Changing an antibody interface against acyl carrier protein

The target is a bacterial acyl carrier protein, a small protein that holds growing acyl chains during their synthesis. The site spans its first helix, a following loop and both ends of the chain, mixing charged and hydrophobic side chains.

Target sequence: MMEGQEMREKLLETAKQILKVNSIDLYKNRHDISEWDSLAHIQLVASIEEEFNLSIPFEEVANINCLADFLKYLEE

Starting antibody Fv: VH: QVQLQQSGGGLVQPGGSMKIFCAASGFTFEEFAMDWVRQSPEKGLEWVAEIFKEALNAETYYAESVKGRFTITRDDSKSRMSLQMNSLRAEDTGIYYCSGHRRLRDYWGQGTTVTVSS VL: DIQLTQTPLSLPVSLGDQASISCRSSQSRLYKRLSNFLHWYLQKPGQSPKLLIYKLSKRASGVPDRFSGSGSGTDFTLKISSVEAEDLGVYFCSQNLEKRTFGGGTKLEIK

Structure prediction before any mutation:
Amino acid sequence: MMEGQEMREKLLETAKQILKVNSIDLYKNRHDISEWDSLAHIQLVASIEEEFNLSIPFEEVANINCLADFLKYLEE
Amino acid sequence: QVQLQQSGGGLVQPGGSMKIFCAASGFTFEEFAMDWVRQSPEKGLEWVAEIFKEALNAETYYAESVKGRFTITRDDSKSRMSLQMNSLRAEDTGIYYCSGHRRLRDYWGQGTTVTVSS
Amino acid sequence: DIQLTQTPLSLPVSLGDQASISCRSSQSRLYKRLSNFLHWYLQKPGQSPKLLIYKLSKRASGVPDRFSGSGSGTDFTLKISSVEAEDLGVYFCSQNLEKRTFGGGTKLEIK
């Protein structure tokens, strides 16, 4: 189990890689991030599910509105 | 040995500005996220701001009570973190600690007193 | 933001007493594993806070086994089985899953 700070760092690392950006805010709404389009959203969700070994219910995927929202689904 | 040495602080009038500093030694500063935590009798320990490592483009985050007024920065070449505090209010009075954290390593400076009073 | 509420604010004890300090979170329902990111700090007079217990129940280096942490959901507890003079000070719970927050503190002091 990673520490909380390191989990937020890993979210940023993954998002920067998937979205191909140099800078991204954990709390910024995805609709205000032009690189975070519908395809990128699917890719990001899949990558984070694999990276953190978590499962986001299909009906909740649309409710991921910022990177920090992924923290709500951490299991162990 | 690990040290976070703080400097700056003192008395300032409401609406004034101040910059406080945190100098690191004894660890690889560039690998650490750094933050400021302040302490007052009324509110206890209160997180103020955080700056991520340069590898993550030094992303910054602020408590709502200071957003827009405070700016956290780091200079890895000098192993130093700073907090610029503008438009200071009486409720900003307290002891300001710098803290560095990575994995389970959680380092704290000695504290710097900032007093905002007329 | 995840708010942490500590009780009591002051805990007067005699040396050798058991002591119990409570920390309650406002939003653990939204974060199933908040307990894995719940920590305890001790601040002795004139000193900076020092990590005492991390990840709910794990003692930091050099912390005696009279200190134990437990809890689940919204409710977390720090226990001291037999208080010693070196244990006096202010105890804070903290979480670092999201933006770091702290409980209001509990002052452990001699009667």

All structures and binding effects here are computed, not measured. Numbering runs sequentially along each chain, and CDRs are the antibody's binding loops. Each mutant is built on and compared with the reference, the best design so far.

1. What happens with E to S at heavy-chain position 50 (CDR-H2) and L to Q at light-chain position 97 (CDR-L3)? The mutant comes out far behind in the prediction. Heavy-chain E50 hydrogen-bonds to target Q5 and forms a salt bridge with target R8, while light-chain L97 rests against target L71. Losing a charge and a hydrophobic contact together may be too much, but the mutant cannot be placed reliably.

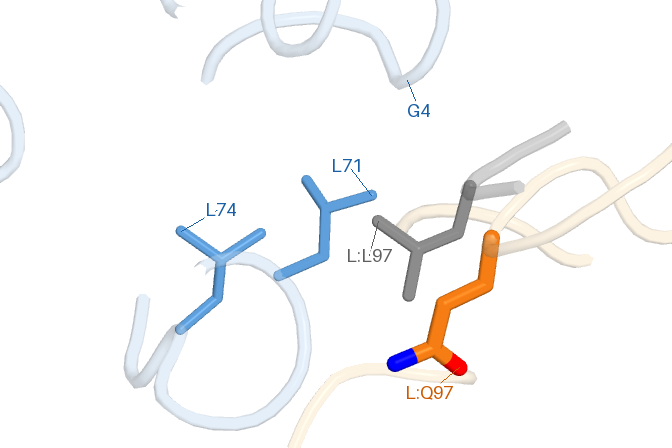
Light-chain L to Q at position 97, overlaid on the earlier pose, with the old side chain gray, the new one orange and target G4, L71 and L74 blue. Dashes in these pictures mark polar contacts in a single prediction; the text counts only contacts that most of the models share.

2. How do Y to T at light-chain position 31 and N to H at light-chain position 36, both in CDR-L1, fare? The calculation strongly disfavors them. Light-chain Y31 lies against target L71 and K72, and light-chain N36 only grazes target E76. Threonine probably cannot cover what the ring does, though no dependable pose emerges to check this.

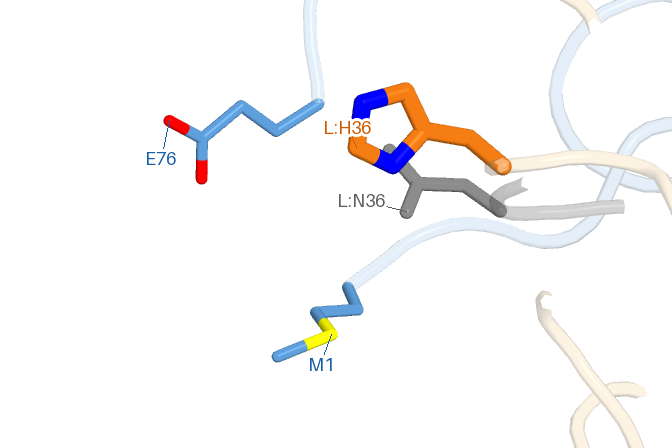
Light-chain N to H at position 36, with target M1 and E76.

3. What about L to W at light-chain position 97 with E to D at light-chain position 98, both in CDR-L3? The modelled interface deteriorates sharply. Light-chain L97 meets target L71 and bonds to target R8 through its backbone, while light-chain E98 makes only glancing contacts. Tryptophan may be too bulky here, but the mutant's placement is uncertain.

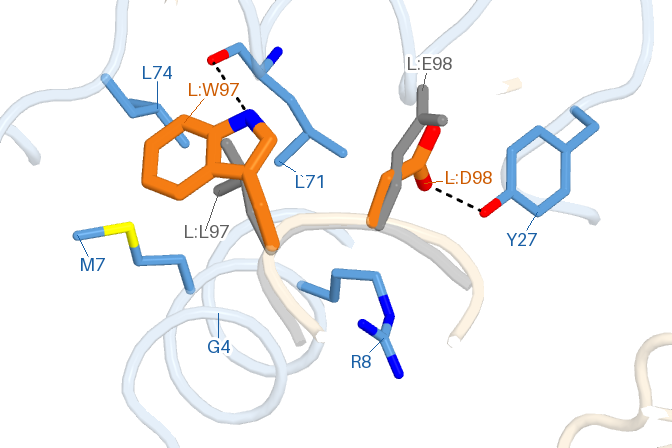
Light-chain L to W at position 97 and E to D at position 98, with target R8, Y27 and L71.

4. What follows from F to M at heavy-chain position 52 (CDR-H2) and Y to I at light-chain position 31? The pair is expected to hurt. Each change removes a ring: heavy-chain F52 from target R8, E9 and L12, and light-chain Y31 from target L71 and K72. Flat side chains may suit these surfaces better, although there is no trustworthy pose to inspect.

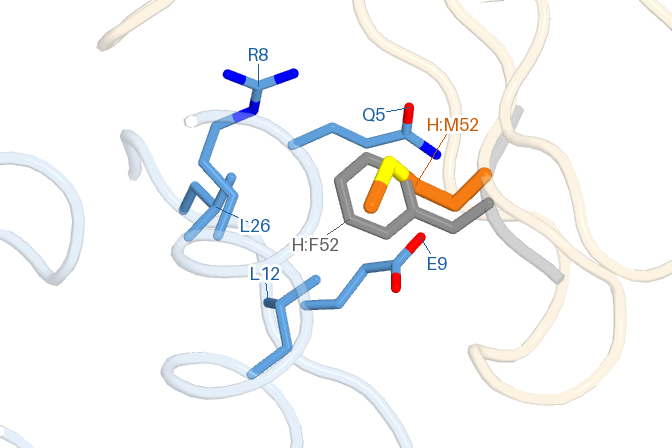
Heavy-chain F to M at position 52, with target R8, E9 and L12.

5. How does the model treat L to P at heavy-chain position 104 (CDR-H3) and L to S at light-chain position 30 (CDR-L1)? This mutant comes out behind. The serine settles against target K72, which the leucine only brushed, but the proline loses a faint contact with target E3. Neighboring heavy-chain R103 now touches target E3 and loses its backbone hydrogen bond to target E6, suggesting that proline reshapes the loop.

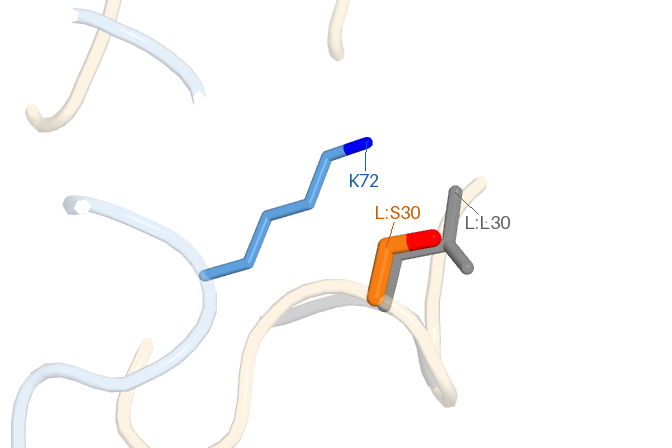
Light-chain L to S at position 30, with target K72.

6. What do N to Y at heavy-chain position 57 (CDR-H2) and F to Y at light-chain position 37 (CDR-L1) do? They are heavily disfavored by the calculation. Heavy-chain N57 skirts target K16, N22 and S23, while light-chain F37 nestles among target E3, G4, M7 and L74. A hydroxyl in that partly hydrophobic patch could be costly, as could the new heavy-chain ring; the pose is too uncertain to say.

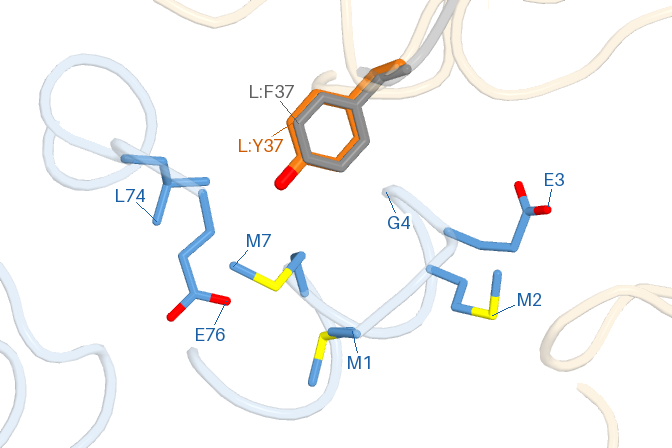
Light-chain F to Y at position 37, with target E3, G4, M7 and L74.

7. Where do E to Q at heavy-chain position 59 (CDR-H2) and Y to S at light-chain position 31 lead? The modelled interface deteriorates. The glutamate hydrogen-bonds to target S23 and the backbone of target I24, but neutral glutamine, a weaker acceptor, hardly reaches them. Serine gives up the tyrosine's contacts with target L71 and K72. New hydrogen bonds elsewhere apparently do not compensate.

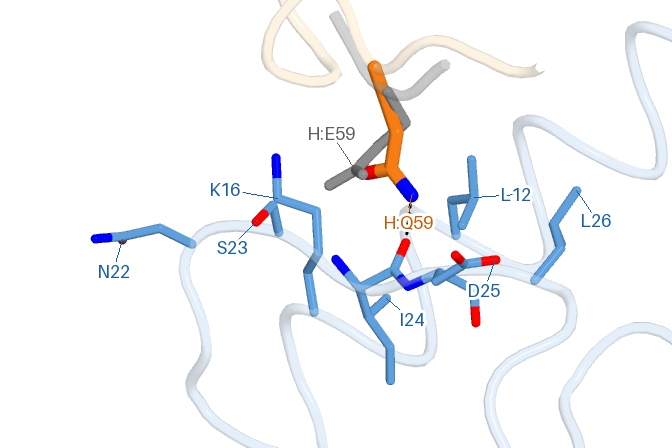
Heavy-chain E to Q at position 59, with target S23, I24 and D25.

8. What comes of A to L at heavy-chain position 33 (CDR-H1) and E to Y at light-chain position 98? The mutant comes out ahead in the prediction and becomes the reference. Leucine keeps alanine's contact with target Q5, although heavy-chain E50 loses its hydrogen bond there. Unlike the loosely engaged glutamate, tyrosine lies against target Y27 and A68, and its backbone bonds to target R8. Fuller packing plausibly explains the gain, but neither change is tested alone.

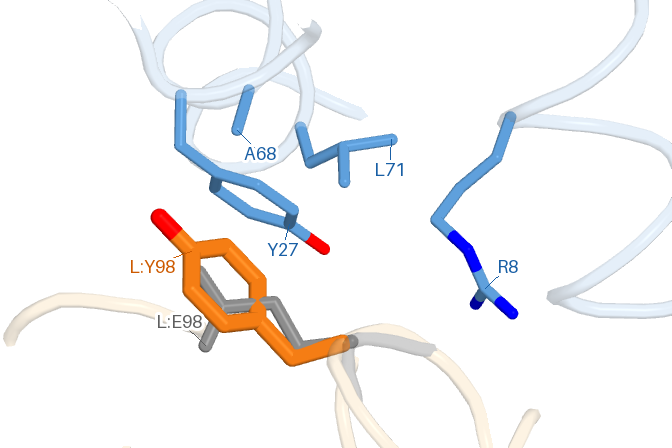
Light-chain E to Y at position 98, with target R8, Y27 and A68.

9. How about L to I at heavy-chain position 33 and F to W at heavy-chain position 52? These are expected to hurt badly. The original side chains sit against the target's first helix, leucine at Q5 and phenylalanine at R8, E9 and L12. Branching nearer the backbone or a larger ring could spoil that fit, but the model finds no convincing placement.

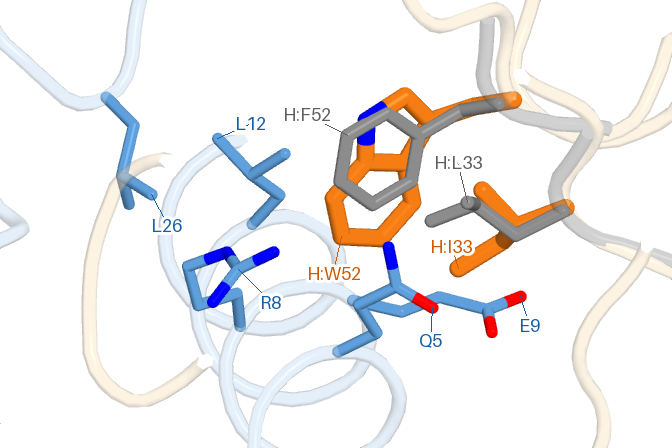
Heavy-chain F to W at position 52 and L to I at position 33, with target Q5, R8, E9 and L12.

10. What is the effect of F to Y at heavy-chain position 52 and R to H at heavy-chain position 103 (CDR-H3)? The modelled interface improves, and both changes enter the reference. Tyrosine keeps the ring's contacts and adds a hydrogen bond to target R8. Histidine keeps arginine's contacts with target E6 and adds a side-chain hydrogen bond to it. Together these may outweigh the lost salt bridge between heavy-chain K53 and target E9.

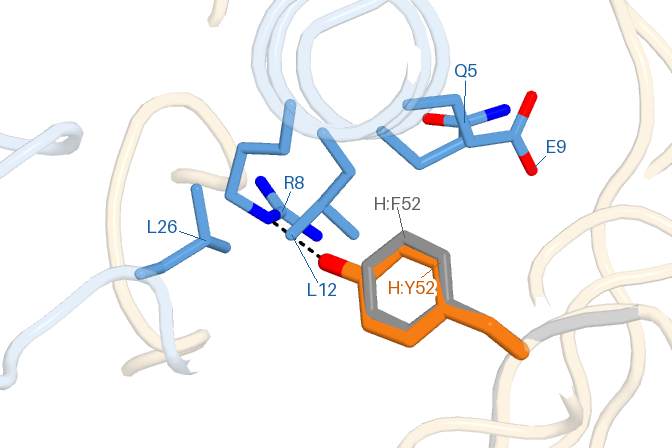
Heavy-chain F to Y at position 52, with target R8, E9 and L12.

11. How do L to F at heavy-chain position 56 (CDR-H2) and Y to F at light-chain position 98 compare? They fall far behind in the prediction. Heavy-chain F56 still touches target E9 but loses the leucine's contact with target E13 and backbone bond to target K16. Light-chain F98 trades target Y27 for L71. Heavy-chain E59 also lets go of the target I24 backbone, hinting at a wider shift.

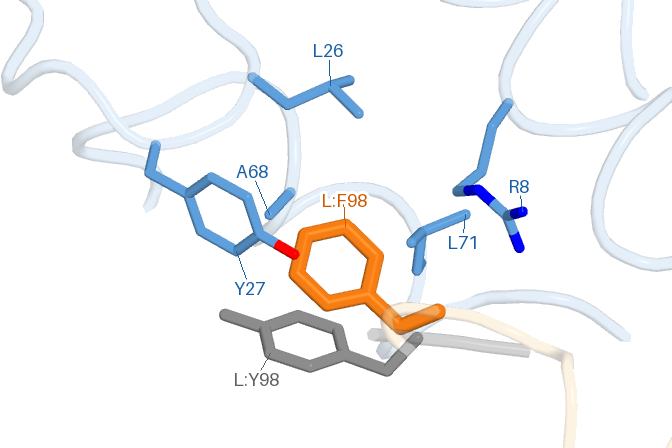
Light-chain Y to F at position 98, with target Y27, A68 and L71.

12. What happens with Y to E at light-chain position 31 and R to P at light-chain position 33 (CDR-L1)? The calculation disfavors the pair. Tyrosine rests on target K72, while arginine lies along target L74 and E75 and bonds to the former's backbone. Neither replacement keeps a lasting contact, so this loop appears to release the target's acidic tail.

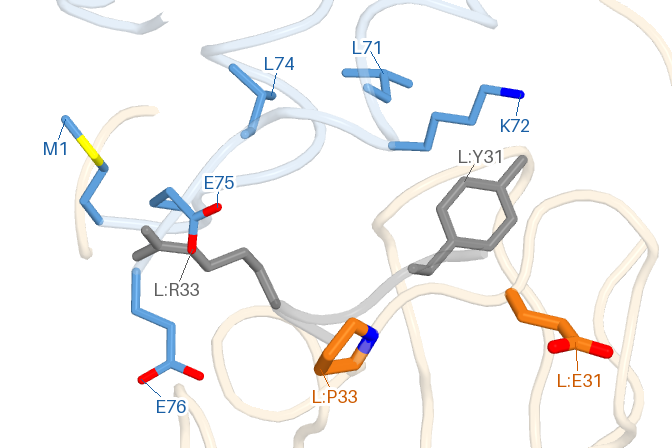
Light-chain R to P at position 33 and Y to E at position 31, with target K72, L74 and E75.

13. What about L to V at heavy-chain position 104 and N to Q at light-chain position 36? The prediction is essentially unchanged, and the reference stays. The leucine's faint contact with target E3 and the asparagine's contact with target M1 disappear, as does the backbone bond from light-chain Y98 to target R8. These contacts seem to contribute little.

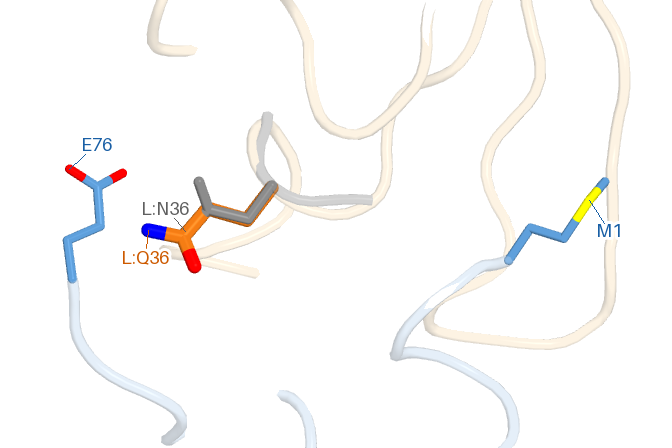
Light-chain N to Q at position 36, with target M1 and E76.

14. How do H to T at heavy-chain position 101 (CDR-H3) and N to Y at light-chain position 96 (CDR-L3) fare? They are favored by the calculation and carried forward. Threonine keeps histidine's contact with target Q5. Tyrosine gives up asparagine's hydrogen bond to target Q5 but keeps the backbone bond to target R8 and now lies against that arginine, a suitable partner for a ring. Heavy-chain K53 regains its salt bridge with target E9, while heavy-chain E50 loses its own with target R8. No single change can be credited.

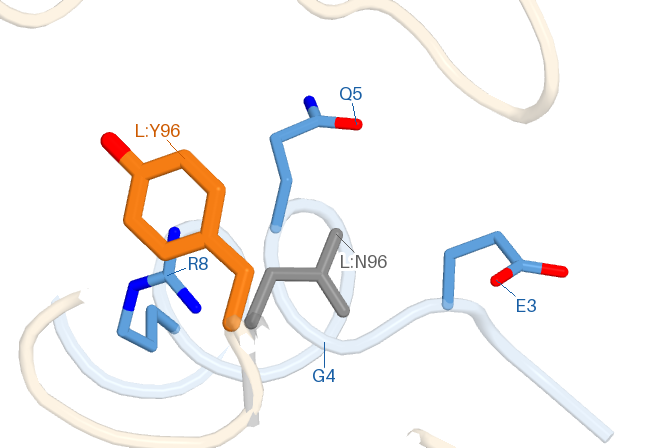
Light-chain N to Y at position 96, with target Q5 and R8.

15. What follows from E to D at heavy-chain position 59 and N to E at light-chain position 36? The mutant comes out behind in the prediction. Aspartate keeps the glutamate's salt bridge with target K16 and hydrogen bond to target S23, but seems too short to reach the target I24 backbone. Light-chain E36 loses the asparagine's contact with target M1 and sits near target E76, where like charges probably repel.

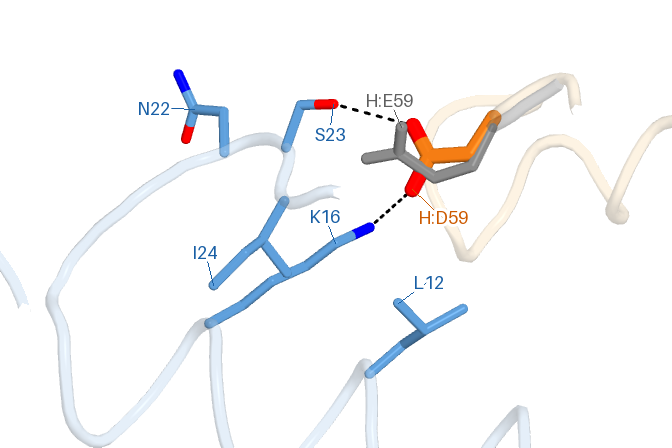
Heavy-chain E to D at position 59, with target K16, S23 and I24.

16. What do L to R at heavy-chain position 56 and R to F at light-chain position 33 do? The modelled interface deteriorates greatly. The leucine fits against target E9, L12 and E13, and the original arginine against target E75 and E76. Putting a charge beside target L12 or removing one from the acidic tail could be responsible, but no reliable pose settles it.

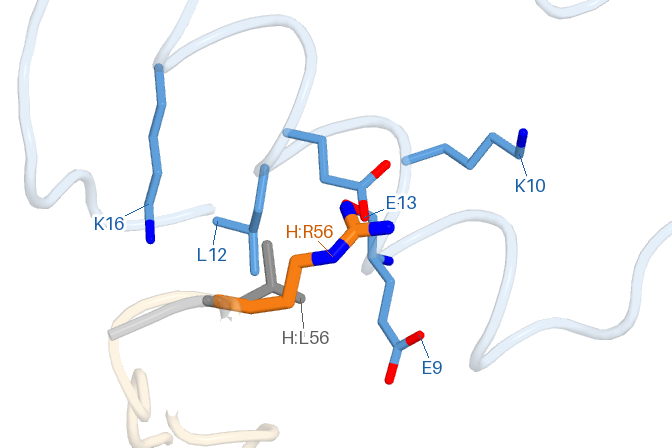
Heavy-chain L to R at position 56, overlaid on the earlier pose, with target E9, L12 and E13.

The best design overall is mutant 14, which comes out far ahead of the start in the prediction and has a confidently modelled interface. It carries heavy-chain L33, Y52, T101 and H103, and light-chain Y96 and Y98.

Final sequence: VH: QVQLQQSGGGLVQPGGSMKIFCAASGFTFEEFLMDWVRQSPEKGLEWVAEIYKEALNAETYYAESVKGRFTITRDDSKSRMSLQMNSLRAEDTGIYYCSGTRHLRDYWGQGTTVTVSS VL: DIQLTQTPLSLPVSLGDQASISCRSSQSRLYKRLSNFLHWYLQKPGQSPKLLIYKLSKRASGVPDRFSGSGSGTDFTLKISSVEAEDLGVYFCSQYLYKRTFGGGTKLEIK

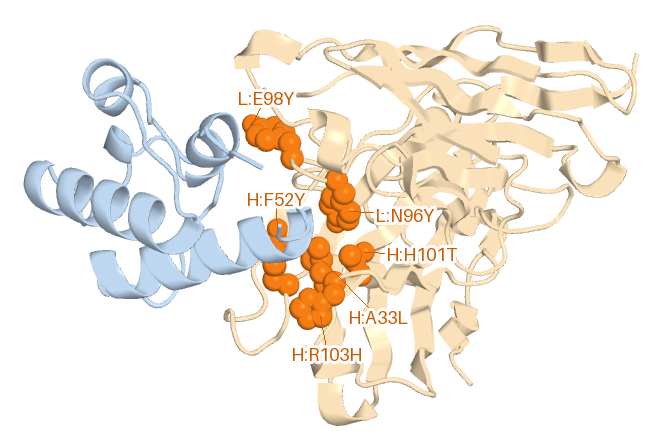
The final complex, with the target pale blue, the binder pale orange and side chains that differ from the start as orange spheres.

What does this target want from a binder? Because the changes come in pairs, individual preferences remain inferences. Along the target's first helix, the predictions favor tyrosines at heavy-chain 52 and light-chain 96 against target R8, leucine at heavy-chain 56 against target L12, and leucine and threonine at heavy-chain 33 and 101 against target Q5. Heavy-chain H103 and K53 and light-chain K55 answer target E6, E9 and E3, respectively.

At the target's loop, they favor glutamate's charge and reach at heavy-chain 59, with heavy-chain Y61 and light-chain Y98 against target Y27. Near the target's chain ends, they favor keeping light-chain Y31 and L97 against L71, light-chain F37 against M7 and L74, and light-chain R33 along the acidic tail.

The predictions argue against removing the ring at light-chain 31, tryptophan at heavy-chain 52 or light-chain 97, replacing heavy-chain L56 or E59, proline in the contacting loops, and negative charge near target E76.